An aspartate at the start of a strand, last in a run of three acidic residues, was the most distinctive feature of the site on UPF0235 protein ENQ84_09470 from Chloroflexota. Nearby helices and strands supplied hydrophobic surface.

Target sequence: MTRHNVTLRDGRRGSALFVFVTPRSKRTEIVGLREDDTLHIRLAAPPIAGKANRELIRFLAEFLAVPPSQIEIVAGASGRKKLVSILGLDPDNVQEKLTQLRASSSQHP

Starting nanobody (VHH): QVQLVETGGGLVQPGGSLRLSCTASGFSFALFAVTWYRQAPGKQRELVAVIRGILRSINYTDSVRGRFTISRDNTKNMVYLQMNSLKPEDTAVYYCNVANTDSWGQGTQVTVSS

The two are predicted to dock like this:
């Protein structure tokens, strides 16, 4: 096993995240991390899979500073818990962004 | 899509050691919480250890604390359970799981027998 294929295409490296979504929110925002490292996101979108999924991808692309084309919902497209692939973004970079968010949100709630 | 494979089980004497391995193909699980569970015959599956990917925290059930060590190597996409000072009550099928998934492997049998 000389090579690990982490990407969905082209052998390029990437990251994967579990996300739990709450649709029908006033704002799209990260609520927090669950104890199992599932990222909880509120979505300003109706609970219609196509619309909710597009808003999730738009938000994650903006938050992670990658093109939306590098983000794919690879499992759970019709459910609340989703497995998301981020092509071309190292897991350490994703972890760093999430850690920065946690630090700034740890002020008074 | 996340498909986990457990290896490293076997027959060992009390006081012995084993190292279990857990890997996934197709995706990096570097950002996932990975949990080892075990199930002895006739008993419910119980949590053994968890290692979080984003928060990086580690927790153990009390009966294994100090004897078992969970670790991960993200460059190899591996999670390990080093089991030392094994006891007959550790006999079980051991499963790794990415938290909140239905992606269970076949597990790996650990048998501690005098």
């Amino acid at each position: 096993m000389t090579r690990h294929n982490v990407t969905l295409r082209d052998g390029r490296r990437g990251s994967a995240l579990f996300v739990f979504v709450t649709p029908r929110s006033k704002r799209t925002e990260i609520v927090g991390l669950r104890e199992d490292d599932t990222l909880h996101i509120r979505l300003a979108a109706p609970p219609i899979a196509g619309k909710a999924n597009r808003e999730l991808i738009r938000f994650l692309a903006e938050f992670l500073a990658v093109p939306p084309s590098q983000i794919e919902i690879v499992a759970g497209a019709s459910g609340r818990k989703k497995l998301v692939s981020i092509l071309g973004l190292d897991p350490d970079n994703v972890q760093e962004k999430l850690t920065q968010l946690r630090a700034s949100s740890s002020q008074h709630p | 899509q996340v498909q986990l494979v457990e290896t490293g089980g076997g027959l060992v004497q009390p006081g012995g050691s084993l190292r279990l391995s857990c890997t996934a193909s197709g995706f990096s699980f570097a950002l996932f919480a990975v949990t080892w569970y075990r199930q002895a015959p006739g008993k419910q599956r119980e949590l053994v250890a968890v290692i979080r990917g984003i928060l990086r925290s580690i927790n153990y059930t009390d009966s294994v604390r100090g004897r078992f060590t969970i670790s991960r190597d993200n460059t190899k996409n591996m999670v390990y359970l080093q089991m030392n000072s094994l006891k007959p009550e550790d006999t079980a099928v051991y499963y790794c799981n990415v938290a909140n998934t239905d992606s269970w492997g076949q597990g790996t049998q650990v048998t501690v027998s005098s």

The nanobody initially met the target with all three CDR loops. Numbering is sequential along each chain and follows no antibody scheme. All structures and binding outcomes here were computed, and none was measured experimentally.

## Variant 1: L31R

The starting design served as the first running best. L31R replaced a CDR1 leucine nestled among target Leu17, Pro91, Val94 and Gln95. Predicted binding was far weaker. The variant could not be placed reliably on the target, probably because this largely nonpolar pocket could not accommodate a long, charged side chain.

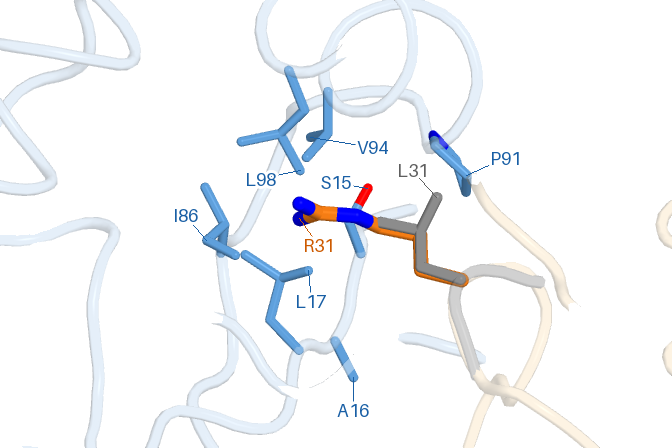
L31R overlaid on the earlier pose, with the old side chain gray, the new one orange, and target residues including Leu17, Pro91 and Val94 blue. These views use one predicted model apiece and draw its polar contacts as dashes; some don't hold up in repeat predictions, and the text doesn't count them.

## Variant 2: I54H

I54H changed a CDR2 isoleucine that lay against target Leu33, Asp37 and Leu98, its backbone hydrogen-bonded to Asp37 and Gln95. The predicted effect was strongly negative. No dependable binding mode emerged, suggesting that a flat, polar ring was a poor substitute for branched hydrocarbon beside the target's leucines.

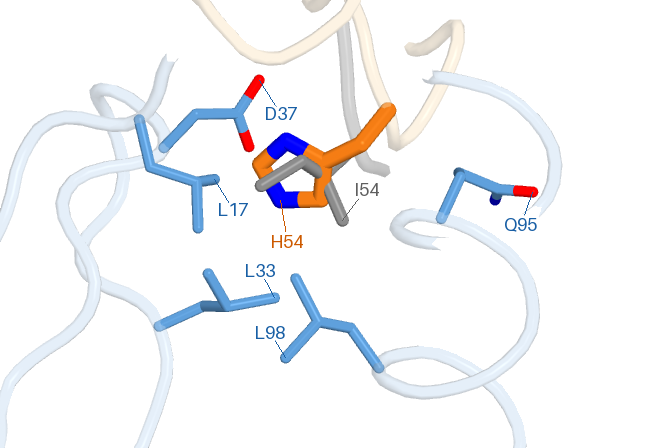
I54H overlaid on the earlier pose, near target Leu33, Asp37 and Leu98.

## Variant 3: G53H

G53H added a side chain to the neighboring CDR2 glycine, whose backbone hydrogen-bonded to target Asp37. This swap was expected to reduce affinity sharply. The modelled complex was too uncertain to interpret, but the loop may have needed glycine's small size or backbone freedom.

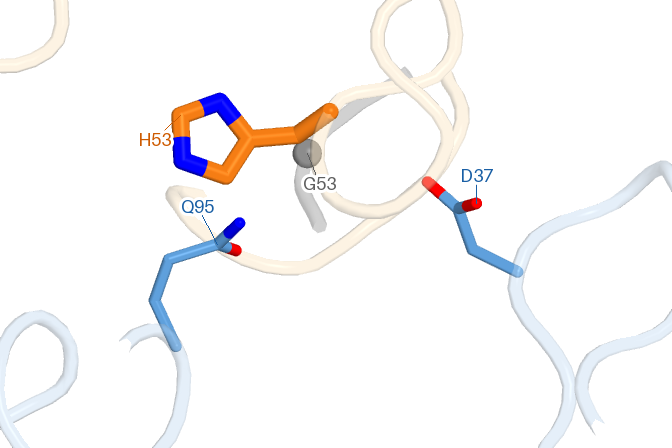
G53H beside target Asp37 and Gln95.

## Variant 4: A33S and N100T

A33S altered a CDR1 alanine resting on target Asp36, while N100T replaced a CDR3 asparagine that hydrogen-bonded to Asp36 and contacted Lys81. Predicted binding was essentially unchanged, and neither swap was kept. Binder Ser33 added a hydrogen bond to target Asp37, but Thr100 made only glancing contacts, and binder Phe27 left target Ala16. Gains and losses plausibly cancelled.

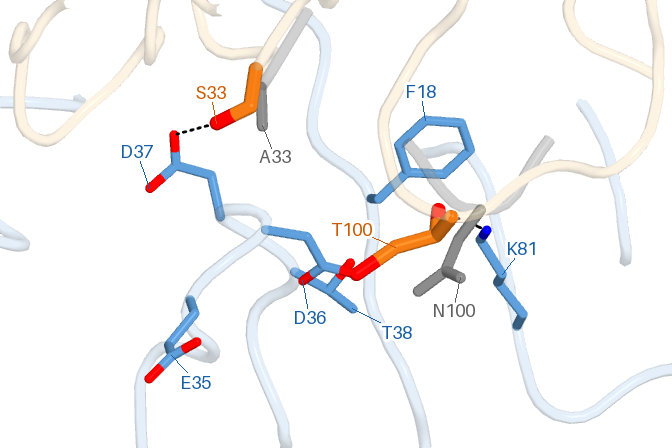
A33S and N100T with target Asp36, Asp37 and Lys81.

## Variant 5: S28W

S28W enlarged a CDR1 serine that only grazed target Gly14, Ala16 and Pro91. The predicted effect was negative, so the starting design stayed. The tryptophan merely brushed target Leu8, apparently finding no pocket to bury its large ring.

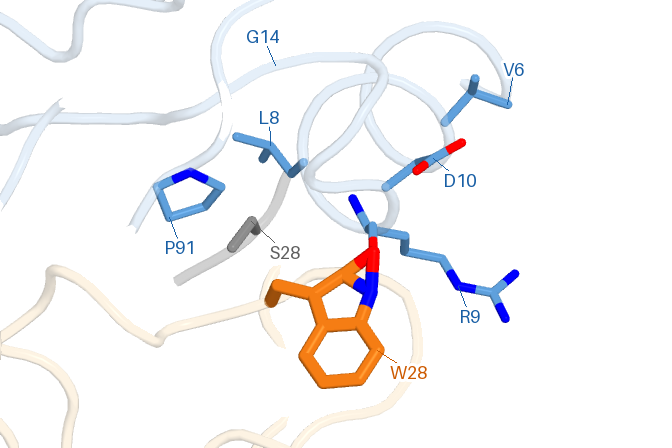
S28W near target Leu8, Gly14 and Pro91.

## Variant 6: G26Y

G26Y replaced a CDR1 glycine in faint contact with target Val6 and Thr7. Expected affinity stayed about level, and the swap was dropped. The tyrosine skimmed target Thr7 and Leu8, while binder Phe27 lost its contact with target Ala16. An aromatic ring seemed to offer little at this edge.

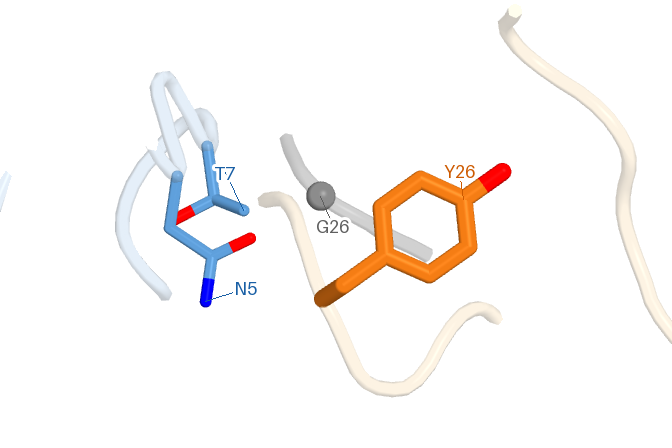
G26Y beside target Asn5 and Thr7.

## Variant 7: G26P and R56T

G26P changed the same peripheral glycine, and R56T removed a CDR2 arginine that formed a salt bridge with target Asp92 and leaned on Gln95. Predicted binding was stronger, making this the running best.

Both new residues touched the target only lightly. Elsewhere, binder Arg52 gained a salt bridge to target Asp37 and a hydrogen bond to the Arg34 backbone. The backbone of binder Gly53 bonded to target Gln95, although binder Asn100 lost its bond to target Asp36. Proline may have stiffened CDR1, or threonine may have let CDR2 resettle, but neither swap was tested alone.

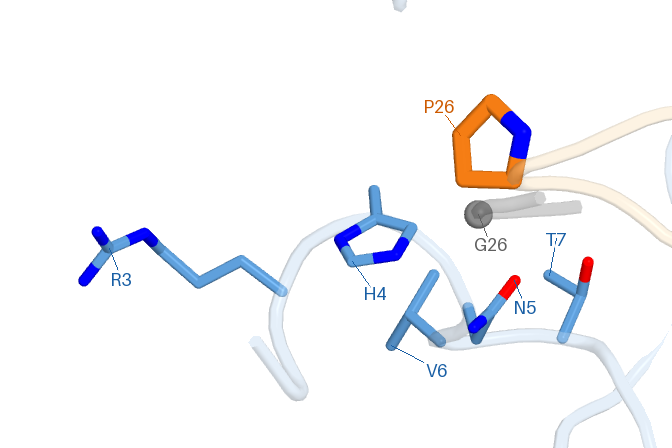
G26P with target residues Arg3 through Thr7.

## Variant 8: A33M and N100T

A33M lengthened the alanine now lying against target Asp36 and Asp37, and N100T replaced the asparagine touching Asp36. The predicted effect was neutral, leaving variant 7 in place. Methionine reached the same aspartates, while binder Thr100 picked up target Phe18 as binder Thr101 lost it. This looked like an exchange of contacts without net gain.

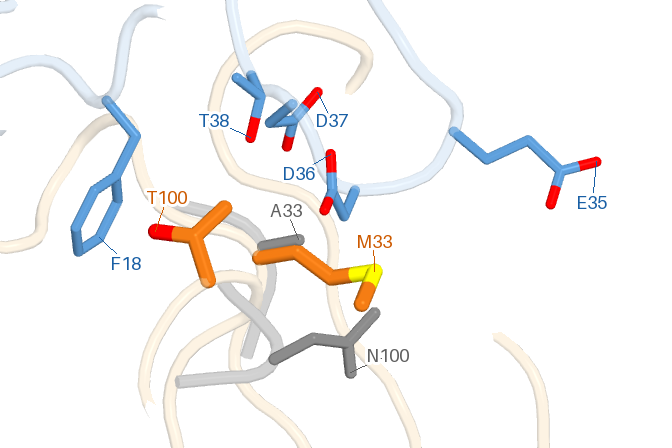
A33M and N100T with target Phe18, Asp36 and Asp37.

## Variant 9: A99N

A99N changed a CDR3 alanine that sat against target Phe18 and hydrogen-bonded through its backbone to Lys81. The swap was expected to enhance affinity and joined the running best.

Asparagine preserved those contacts and added hydrogen bonds to target Thr38 and the Asp36 backbone, though binder Phe32 lost touch with target Leu17. The gain belonged to this single swap, most likely because the amide reached polar partners that a methyl group could not satisfy.

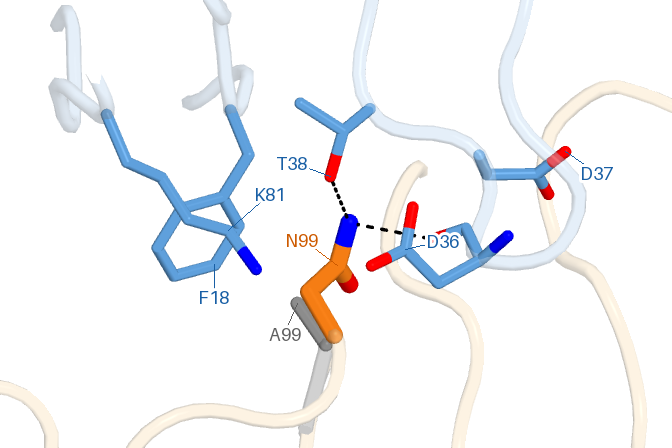
A99N among target Phe18, Asp36, Thr38 and Lys81.

## Variant 10: P26E and I54H

P26E replaced the proline grazing target Asn5 and Val6, and I54H again removed the isoleucine beside target Leu33, Asp37 and Leu98. Predicted binding was much weaker than for variant 9. No reliable arrangement of the complex was found. Histidine had done the same alone and was the likely cause, leaving glutamate's effect unknown.

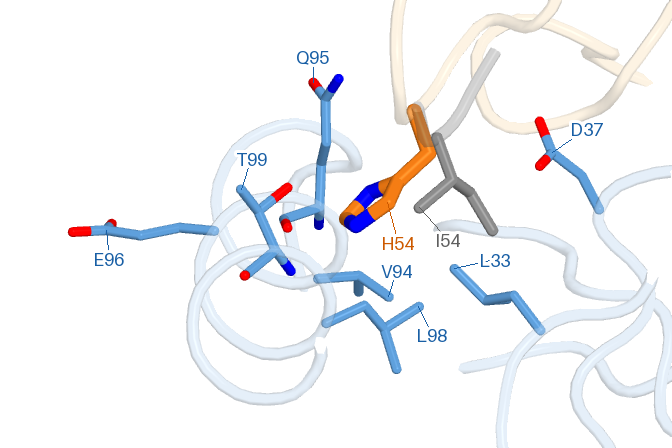
I54H overlaid on the earlier pose, near target Leu33, Gln95 and Leu98.

## Variant 11: A30P, F32V and I54L

In CDR1, A30P changed an alanine touching target Pro91, and F32V shrank a phenylalanine spanning target Ala16, Phe18 and Leu83. I54L reshaped the side chain beside target Leu33 and Leu98. Together they had a strongly negative predicted effect.

Binder Pro30 kept target Pro91 and added Ser15, and CDR1 also reached target Arg13 and Leu89. However, Val32 fell short of target Leu83, and binder Leu54 and Leu31 both lost target Gln95. The new contacts apparently could not offset a poorer central fit, though no single swap could be blamed.

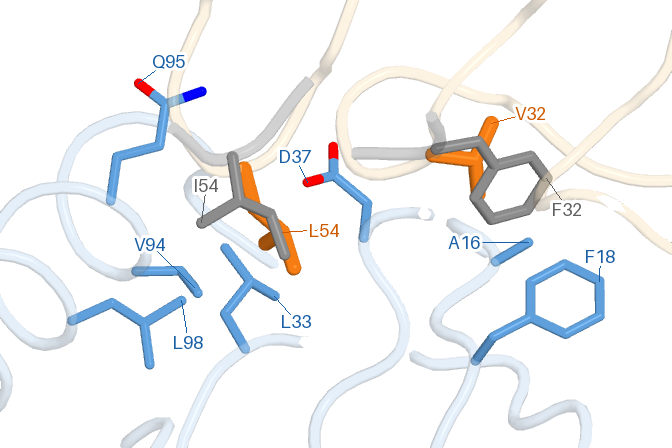
F32V and I54L with target Ala16, Phe18, Leu33 and Leu98.

## Variant 12: A33S, T56R and N100T

A33S replaced the alanine against target Asp36 and Asp37, T56R restored arginine where threonine brushed Gln95, and N100T changed an asparagine now only skimming Asp36 and Lys81. Predicted binding was stronger than for variant 9, and all three swaps entered the running best.

Binder Ser33 hydrogen-bonded to the backbone of target Asp36, Thr100 also bonded to that aspartate, and Arg56 regained its salt bridge with target Asp92. Binder Leu55 gained a backbone bond to target Asp37 as Gly53 lost its own to target Gln95. Since A33S and N100T together had been neutral in variant 4, the gain may have come from the arginine or from their new setting beside binder Asn99.

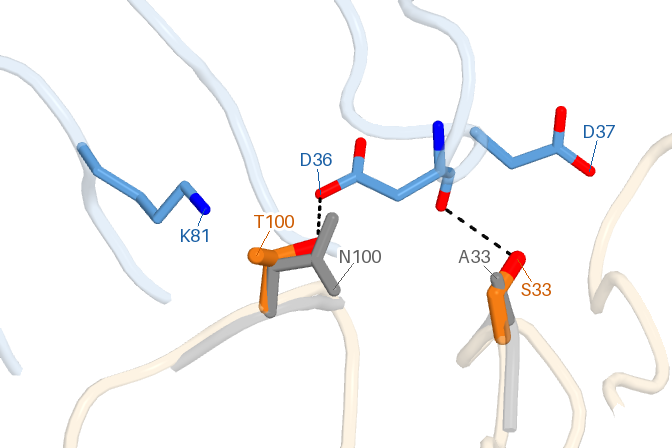
A33S and N100T beside target Asp36, Asp37 and Lys81.

## Variant 13: F32R and L55R

F32R put a charge where phenylalanine covered target Ala16, Phe18 and Leu83. L55R did likewise for a CDR2 leucine touching target Leu33, Asp37 and Arg102. The pair was expected to reduce affinity greatly.

Binder Arg32 and Arg55 formed salt bridges with target Asp36 and Asp37, respectively. Yet target Ala16 and Leu83 lost their contact with position 32, binder Arg52 lost its own bridge to Asp37, and Arg55 sat near the target's positive Arg102. Lost hydrophobic contact and charge repulsion probably outweighed the new pairings.

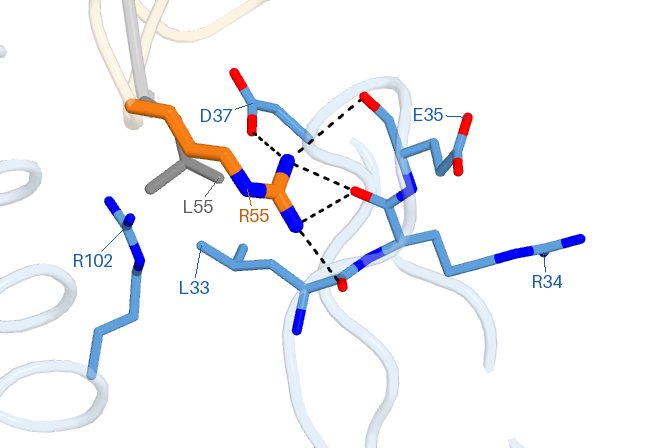
L55R with target Leu33, Asp37 and Arg102.

## Variant 14: P26K, F27S and L55F

P26K replaced a proline by now without lasting target contact, and F27S removed a ring lying against target Ala16, Val74 and Leu83. L55F enlarged the leucine beside target Leu33, Asp37 and Arg102. Far weaker binding was predicted.

Binder Lys26 found no stable partner, Ser27 touched target Val6 instead of the hydrophobic strand surface, and Phe55 lost target Asp37. CDR3 hydrogen bonds to target Thr38 and Asp36 also disappeared. Removing the Phe27 ring was one plausible cause among these changes.

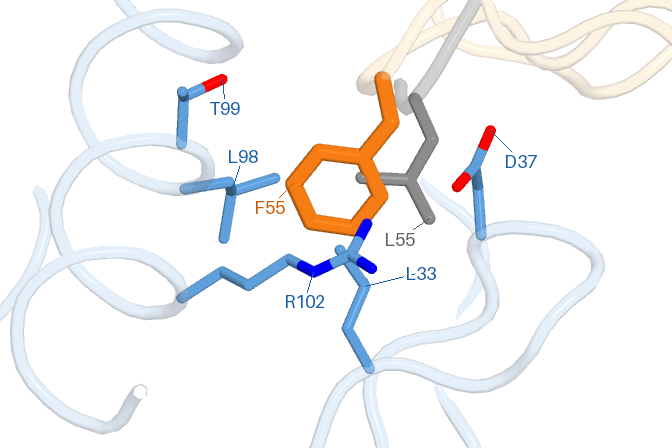
L55F near target Leu33, Asp37 and Arg102.

## Variant 15: I54R and T100N

I54R replaced the isoleucine seated against target Leu33, Asp37 and Leu98, while T100N reverted the threonine bonded to target Asp36. The predicted effect was large and negative. Binder Arg54 formed a salt bridge with target Asp92 but left the leucines and Asp37, which binder Arg52 also released. Asn100 scarcely reached target Asp36. Unseating CDR2 seemed the likelier cause, since earlier running bests had carried Asn100.

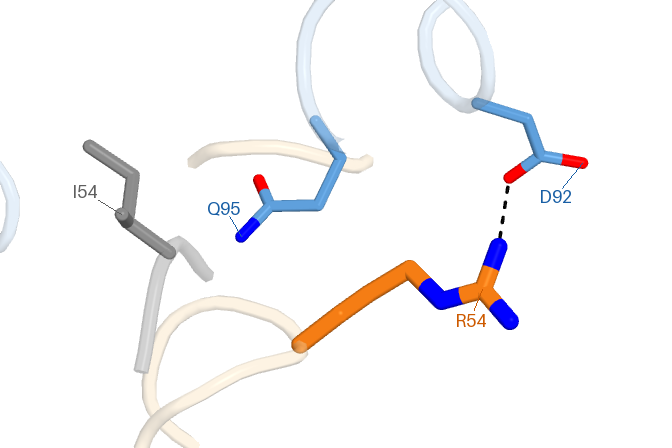
I54R with target Asp92 and Gln95, the old binder overlaid on the new pose.

## Variant 16: G53L, I54V and T100I

G53L enlarged the glycine now grazing target Asp37, I54V shortened the isoleucine beside Leu33, Asp37 and Leu98, and T100I removed the threonine bonded to Asp36. Predicted binding was much weaker. Binder Leu53 made only faint contacts, and Val54 lay against target Leu98, Thr99 and Arg102 without the former backbone bonds. Ile100 touched target Asp36 and Lys81 without hydrogen bonding. CDR2 appeared to have slipped along the helix, though the swaps' effects could not be separated.

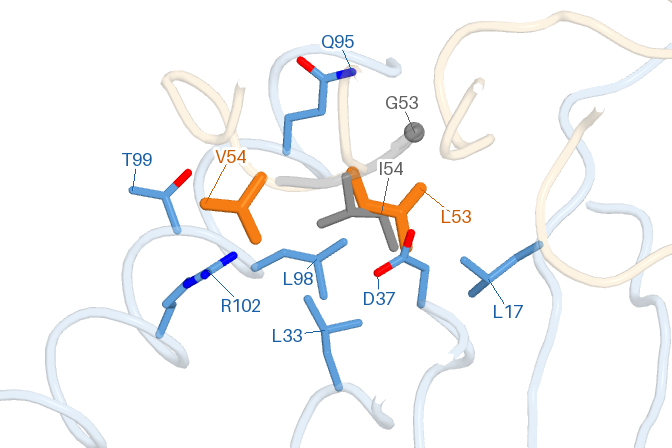
G53L and I54V with target Asp37, Leu98, Thr99 and Arg102.

## What the predictions favored

Variant 12 was the overall best, carrying G26P, A33S, A99N and N100T, with far stronger predicted binding than the start and a confidently modelled interface.

Final sequence: QVQLVETGGGLVQPGGSLRLSCTASPFSFALFSVTWYRQAPGKQRELVAVIRGILRSINYTDSVRGRFTISRDNTKNMVYLQMNSLKPEDTAVYYCNVNTTDSWGQGTQVTVSS

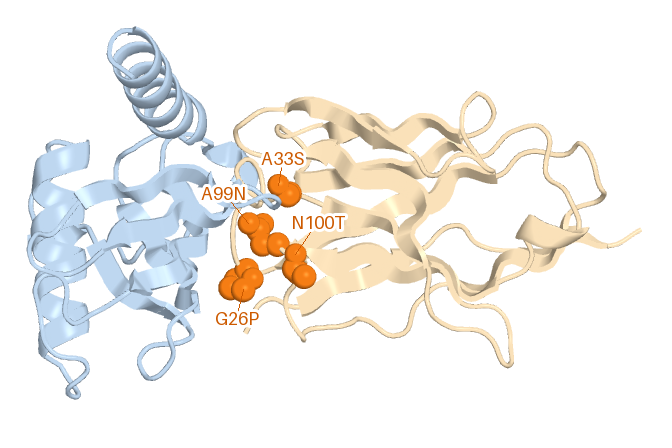
The final complex, with the target pale blue, the binder pale orange, and side chains differing from the start as orange spheres.

The predictions favored hydrophobic binder residues on the target's helices and strands: Leu31 by target Leu17 and Val94, Ile54 and Leu55 by target Leu33, and Phe27 and Phe32 over target Ala16 and Leu83. Single swaps supported Leu31, Ile54 and the compact Gly53, whereas evidence for the other hydrophobic positions came from combinations.

Around the target's acidic loop, they favored short, neutral hydrogen-bonding side chains, most clearly binder Asn99, accompanied by Ser33 and Thr100. Binder Arg52 paired with target Asp37 and Arg56 with target Asp92, although one improved design lacked the latter bridge.

They disfavored bulk at binder positions 28 and 53, and charged or polar replacements for the hydrophobic residues, even in variants that gained new salt bridges.